Fitting a nanobody to a Microvirga response regulator

The surface this nanobody covers is made of helices and neighbouring loops on a response regulator from Microvirga. It mixes hydrophobic side chains with small polar ones and charges of both signs.

The target sequence: MDSTAPQGAQPTILVVETDANLRELIARTLGHAGYDAVLAPSGSGEAALDLISAADFDGLYCEVQLPGEVDGWEVGATFSFVWPDKPTVYASALAPGPPGRLRKGIFLHKPFGLDRLVTVFETSATAARARQALA

The starting nanobody: QVQLQESGGGLVQPGGSLRLSCAASGFTFSDYPYRWYRQAPGEEREFVAFIIVRHGIINYADSVKGRFTISRDNGKNTLYLQMNSLKPEDTAVYFCVAEDYDGNESWGQGTQVTVSS

In silico complex, binder last:
């Protein structure tokens, strides 16, 4: 793609968060930073998996503790399996868990500043752009 | 020690069919997602299909959609790739890949598929 062509639509982040107020705040914060946010209904792990199977995403934010049978570790593992080079962010008020459950993603211990979330996604985009420039 | 072994490759005429197998050992088959990749000589690896067995989530690359079908036999811990309407551009080494919960990938050694008139 030439350097004058737009990158296309804004990068899209899948957001999986059970707290409705925080989910909306994340979506607005990402929007102000130039990302589209797609919200899994009710922060459901099952809904997140349906979205992963149906659409493309450029990053994931996922709370670890989710209702139902699919937790955030499984959502993140699935996302990373489908898109190994795209960033994943896990969030929890609890410790990240035993060694070996933490994927290649970034863990944010709740509470966290939303600017840190944006920084993770922006850092990933900057690294990808730098790799393209060296080619 | 997770191990994957592909089989079922071979030489086939355009329009023909092959069924690849990926046998898994050393871990519970249904607990892991699986992927097929292919790689032609001098090319980057290309995604072909994935299955997340536990959740029944399946997807295909656009280039094979409608021609290839992924399936499984949990009793044999085996994943299949049914390839129909084969074209010369499908010629490649086909790999299956499993990913564990730690993000480690286990790759098979590959099976050659050659589509030639």

Positions run sequentially along each chain, without antibody numbering. Every structure and binding effect here comes from computation rather than measurement. Each design is compared with the template, meaning the best design so far. The first template is the starting nanobody, which the model cannot place on the target with confidence.

Q: What does N to Y at position 59, in CDR2, do?

A: Computed binding goes down. A small amide becomes a large aromatic ring, but neither version has a reliable pose, so contacts cannot explain the drop.

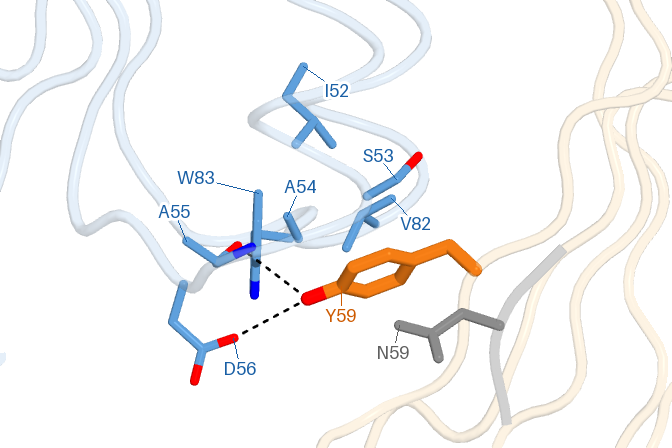
N to Y at position 59 near target I52, A55 and V82, with the old side chain gray, the new one orange and target residues blue. Each close-up shows one of several predicted models, with close polar atoms joined by dashes; the discussion ignores those that don't recur across predictions.

Q: How about R to K at position 54, also in CDR2?

A: It scores level with the template and is not kept. K54 preserves the positive charge and forms a modelled salt bridge with target E74, though that brings no overall gain.

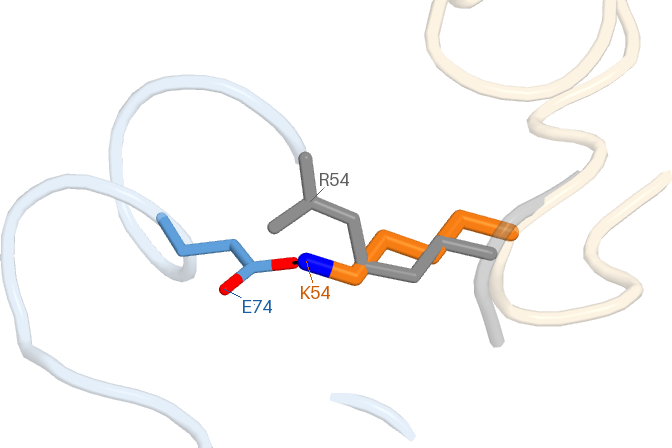
R to K at position 54, with target E74.

Q: What follows from Y to A at position 34, in CDR1?

A: This is predicted to weaken binding. The pose stays uncertain. Removing the ring might disturb the nanobody's own packing, but that is a guess.

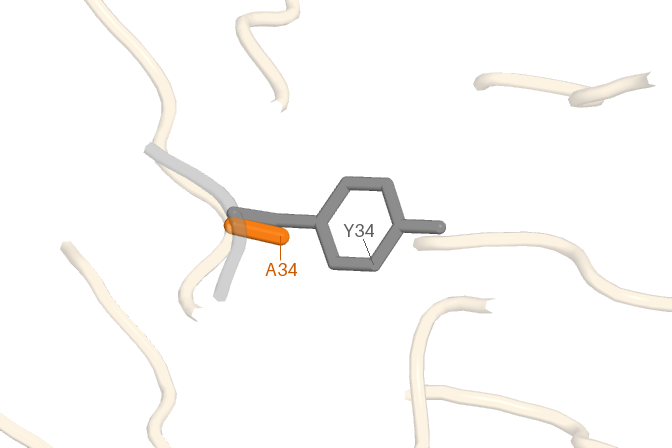
Y to A at position 34, with the old binder overlaid on the new pose and no target residue close enough to draw.

Q: What if we combine F to H at position 50, I to L at 52, R to Q at 54 and E to A at 99?

A: The design scores below the template. It alters three CDR2 side chains and removes a CDR3 charge. With no dependable pose, no single substitution can be blamed.

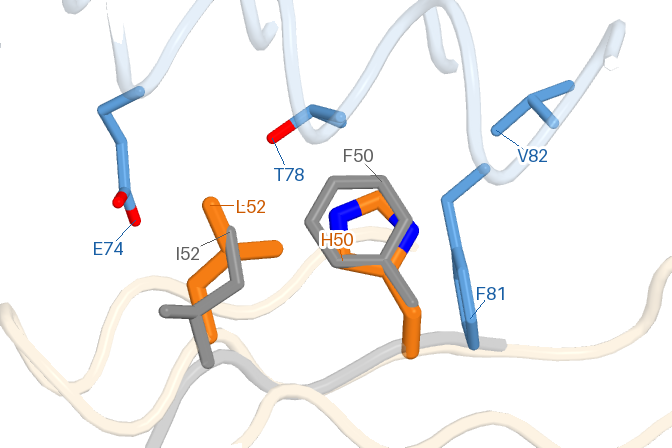
F to H at position 50 and I to L at 52 near target T78, F81 and V82, with the old binder overlaid on the new pose.

Q: And P to G at position 33, R to S at 35, E to K at 99 and Y to G at 101?

A: Computed binding goes down. The set trims side chains in CDR1 and CDR3 and reverses a charge, but the placement is too uncertain to suggest a cause.

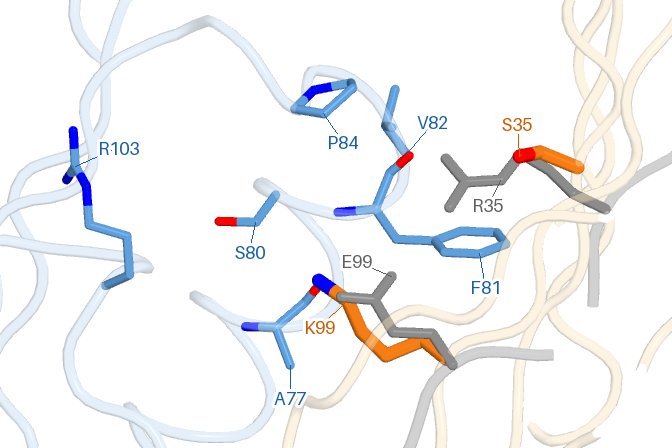
E to K at position 99 and R to S at 35, near target S80, F81 and R103.

Q: What does F to E at position 50 do?

A: It is predicted to diminish binding. An acid replaces a hydrophobic ring in CDR2, again without trustworthy contacts to interpret.

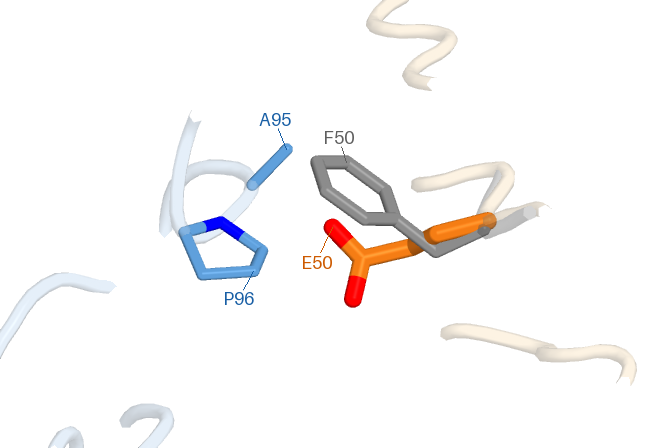
F to E at position 50 near target A95 and P96, with the old binder overlaid on the new pose.

Q: What happens with P to M at position 33?

A: Computed binding goes up sharply, and this becomes the template. The nanobody now has a confident pose, with M33 in CDR1 resting against target F81. Methionine's long, flexible side chain probably fits that ring in a way proline cannot, and losing proline may also free the loop.

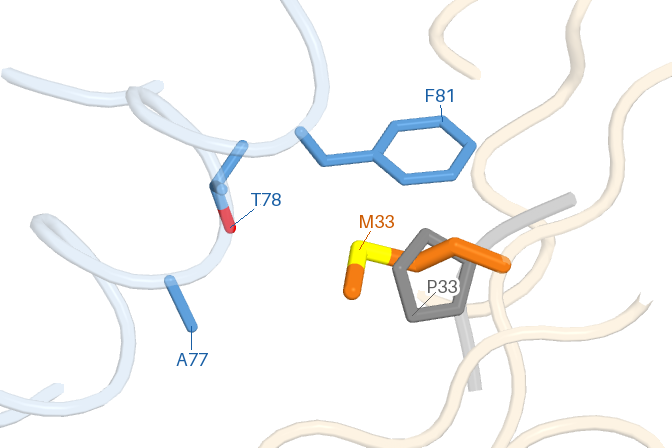
P to M at position 33, with target A77, T78 and F81.

Q: How does I to N at position 52 fare?

A: The modelled interface deteriorates badly. The binder's I52 lies against target F81, and with asparagine the pose becomes uncertain. A polar amide is likely a poor partner for that hydrophobic ring.

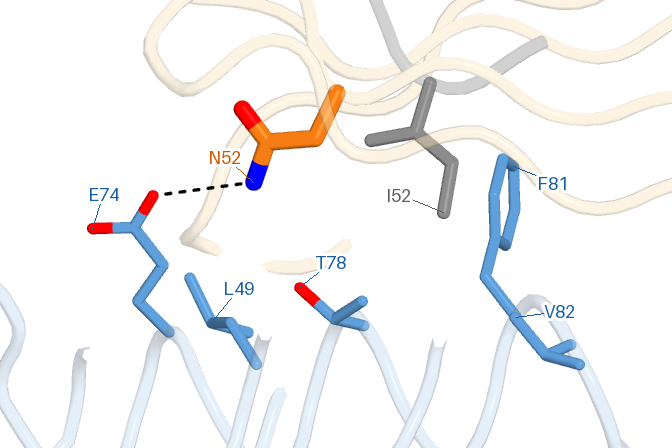
I to N at position 52, near target T78, F81 and V82.

Q: What about Y to H at position 34, I to D at 52, E to R at 99 and G to T at 103?

A: They score far below the template, with no reliable pose. In the template, binder I52 and E99 contact target F81, Y34 grazes it, and E99 forms a salt bridge with target K104. An acid beside the ring or a reversed charge could each hurt, but their effects cannot be separated.

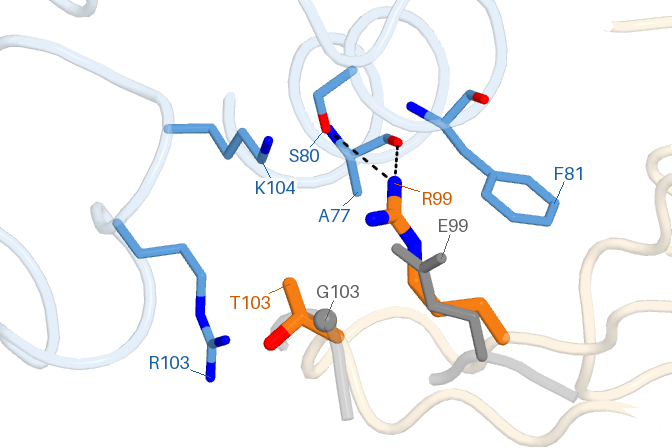
E to R at position 99 and G to T at 103, near target F81, R103 and K104.

Q: What comes of F to L at position 50?

A: Computed binding holds steady, and the template stays. Leucine touches target F81 and V82 just as phenylalanine does, suggesting that a ring is optional here. Elsewhere, binder R35 comes near the like charge of target K104, and binder R54 stops pressing against target E74.

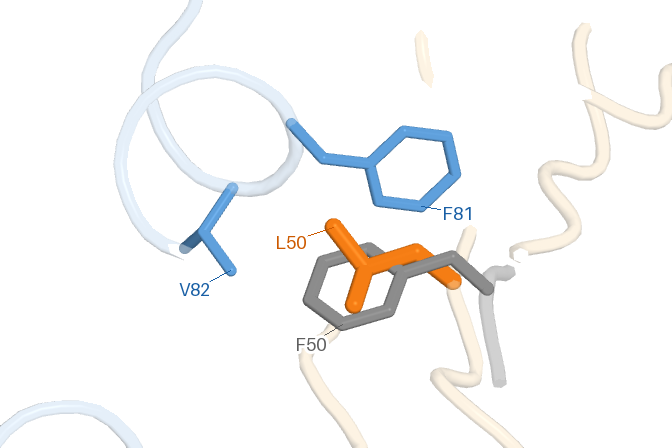
F to L at position 50, with target F81 and V82.

Q: What does R to L at position 35 do?

A: It is predicted to weaken binding greatly, and the pose loses its certainty. R35 in CDR1 both leans on target F81 and hydrogen bonds to its backbone. Leucine's side chain cannot make that bond, which may explain the loss.

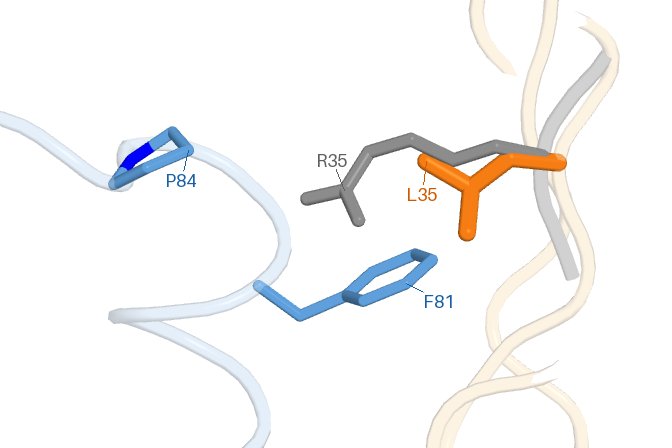
R to L at position 35 near target F81 and P84, with the variant overlaid on the earlier pose.

Q: And M to H at position 33, Y to W at 34, I to Q at 51 and H to M at 55?

A: Computed binding goes down steeply, leaving no confident placement. The set replaces M33 beside target F81, along with two residues that only brush that ring. It also removes H55, which touches target L49 and hydrogen bonds to target E74. Any of these could contribute.

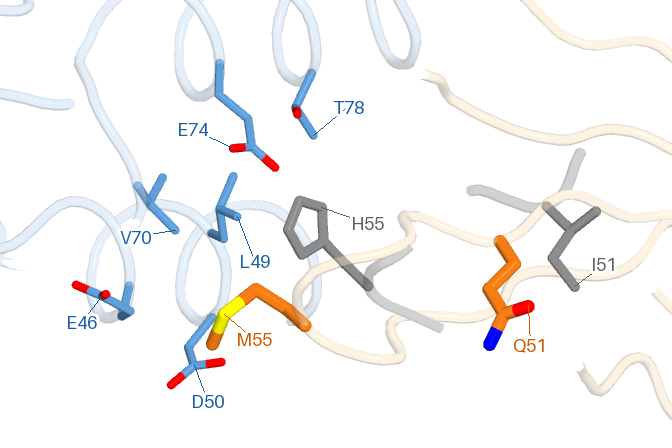
H to M at position 55 and I to Q at 51, near target L49, E74 and T78.

Q: What if we combine F to L at position 50, V to I at 53, N to Y at 59 and G to Q at 103?

A: The modelled interface improves, and all four enter the template. Binder L50 keeps the contacts with target F81 and V82, while binder I53, like the valine before it, makes no lasting contact. Y59 now hydrogen bonds to the backbone of target I52 and A55 and rests on V82. Binder Q103 lies against target K104 and bonds to its backbone. Neither N59 nor G103 had a steady contact.

The new contacts may explain the gain, but no substitution is isolated as its cause. Y59 lowered computed binding in the starting nanobody, so its value may depend on its surroundings.

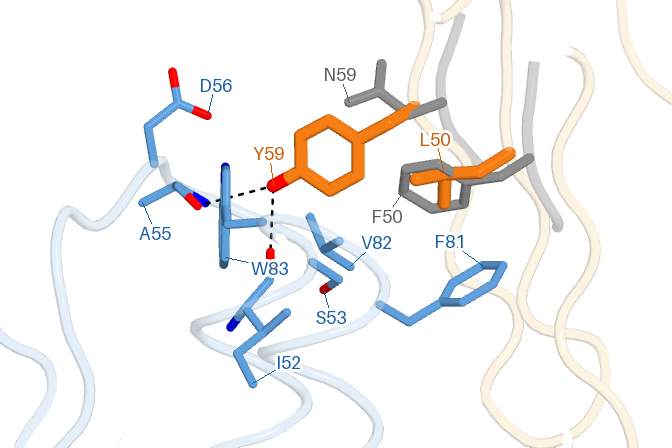
N to Y at position 59 and F to L at 50, near target I52, A55, F81 and V82.

Q: How does I to V at position 52 fare?

A: It is predicted to boost binding and is carried forward. Valine keeps isoleucine's contact with target F81 and adds one with T78. Staying hydrophobic while shedding a carbon may let CDR2 settle closer to the helix.

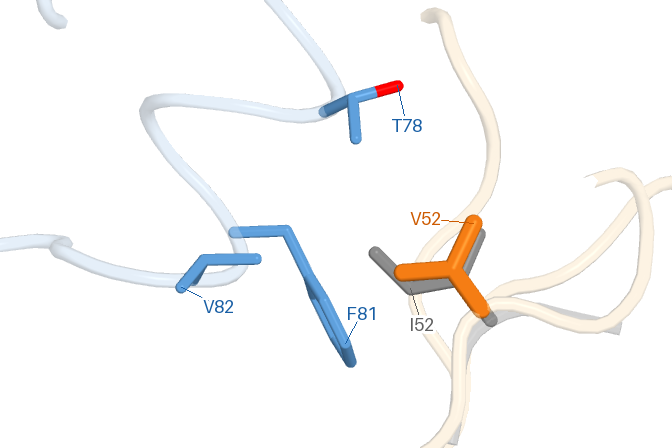
I to V at position 52, with target T78, F81 and V82.

Q: What about I to L at position 57?

A: The design scores below the template. I57 in CDR2 touches target S53, while leucine also reaches target I52 and V82. The contacts do not explain the drop, a reminder that touching more need not mean fitting better.

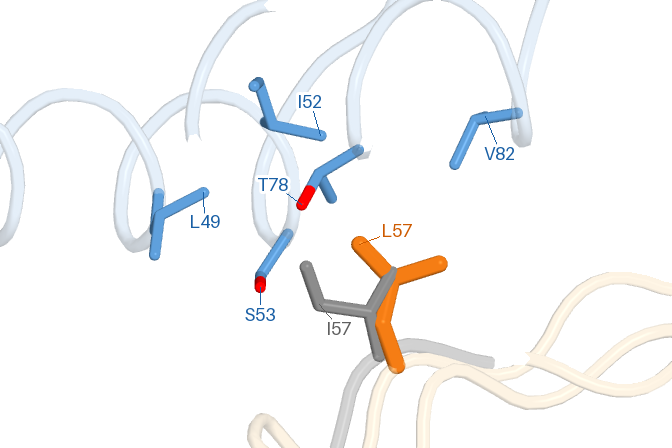
I to L at position 57, near target I52, S53 and V82.

Q: What follows from R to G at position 54?

A: Computed binding goes down. Binder R54 forms a salt bridge with target E74, and glycine makes no lasting contact. Since lysine was tolerated in the starting nanobody, a long, positive side chain is probably what counts.

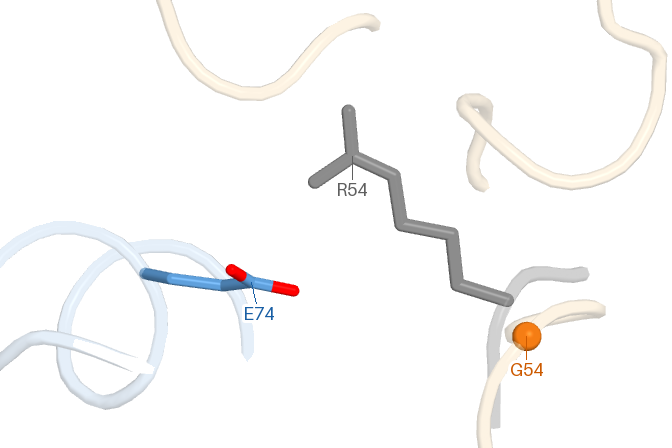
R to G at position 54, with target E74.

Q: What happens with M to L at position 33?

A: The modelled interface deteriorates. Leucine still meets target F81, but the salt bridge between binder D102 and target R101 disappears. The shorter, branched side chain may seat the nanobody differently.

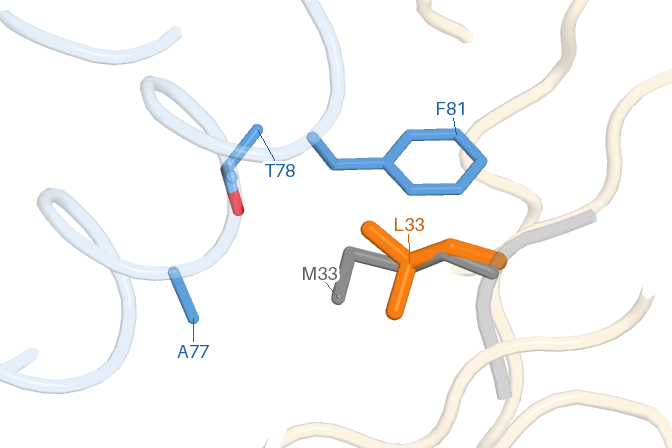
M to L at position 33, with target A77, T78 and F81.

Q: What does E to V at position 99 do?

A: Computed binding is about unchanged, so the template stays. Both side chains lie against target F81. E99 no longer bridges to target K104 in this template, which may be why its charge is dispensable.

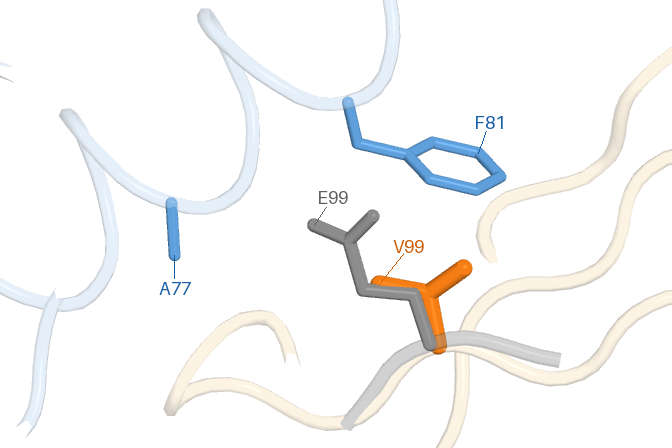
E to V at position 99, with target A77 and F81.

The best design carries M33, L50, V52, I53, Y59 and Q103. It scores far above the start and has a confident predicted interface.

Its sequence: QVQLQESGGGLVQPGGSLRLSCAASGFTFSDYMYRWYRQAPGEEREFVALIVIRHGIIYYADSVKGRFTISRDNGKNTLYLQMNSLKPEDTAVYFCVAEDYDQNESWGQGTQVTVSS

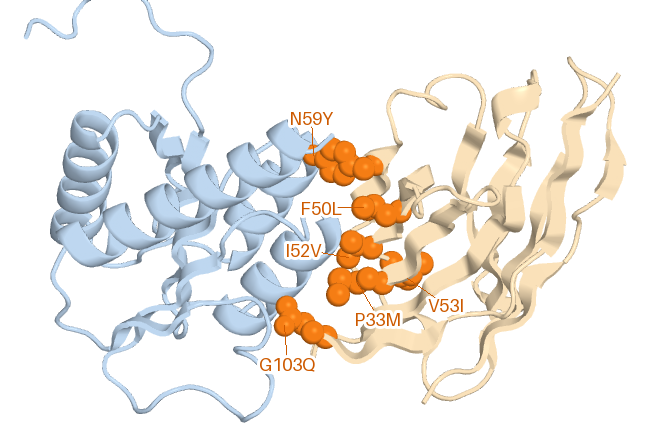
The whole final complex, with the target pale blue, the binder pale orange and side chains that differ from the start as orange spheres.

The predictions favor a binder that surrounds target F81 and covers neighbouring T78 and V82. On the nanobody, that means flexible methionine at 33, a small hydrophobic residue such as valine at 52, leucine or phenylalanine at 50, and arginine at 35 to bond with the target backbone. Position 99 accepts glutamate or valine.

Around that core, the predictions favor a positive side chain at binder position 54, facing target E74, and isoleucine at 57. Other modelled contacts are not tested individually in this pose: binder H55 with target L49 and E74, Y59 with the target backbone and V82, binder Y101 with target E74 and A77, and binder D102 and N104 with target R101 and R103, respectively.

The choices to avoid, by these predictions, are a polar residue at 52, an acid at 50, proline at 33, alanine at 34, glycine at 54, and leucine at 33, 35 or 57. Hydrophobicity alone does not seem enough for this surface, where shape and polar partners also appear to matter.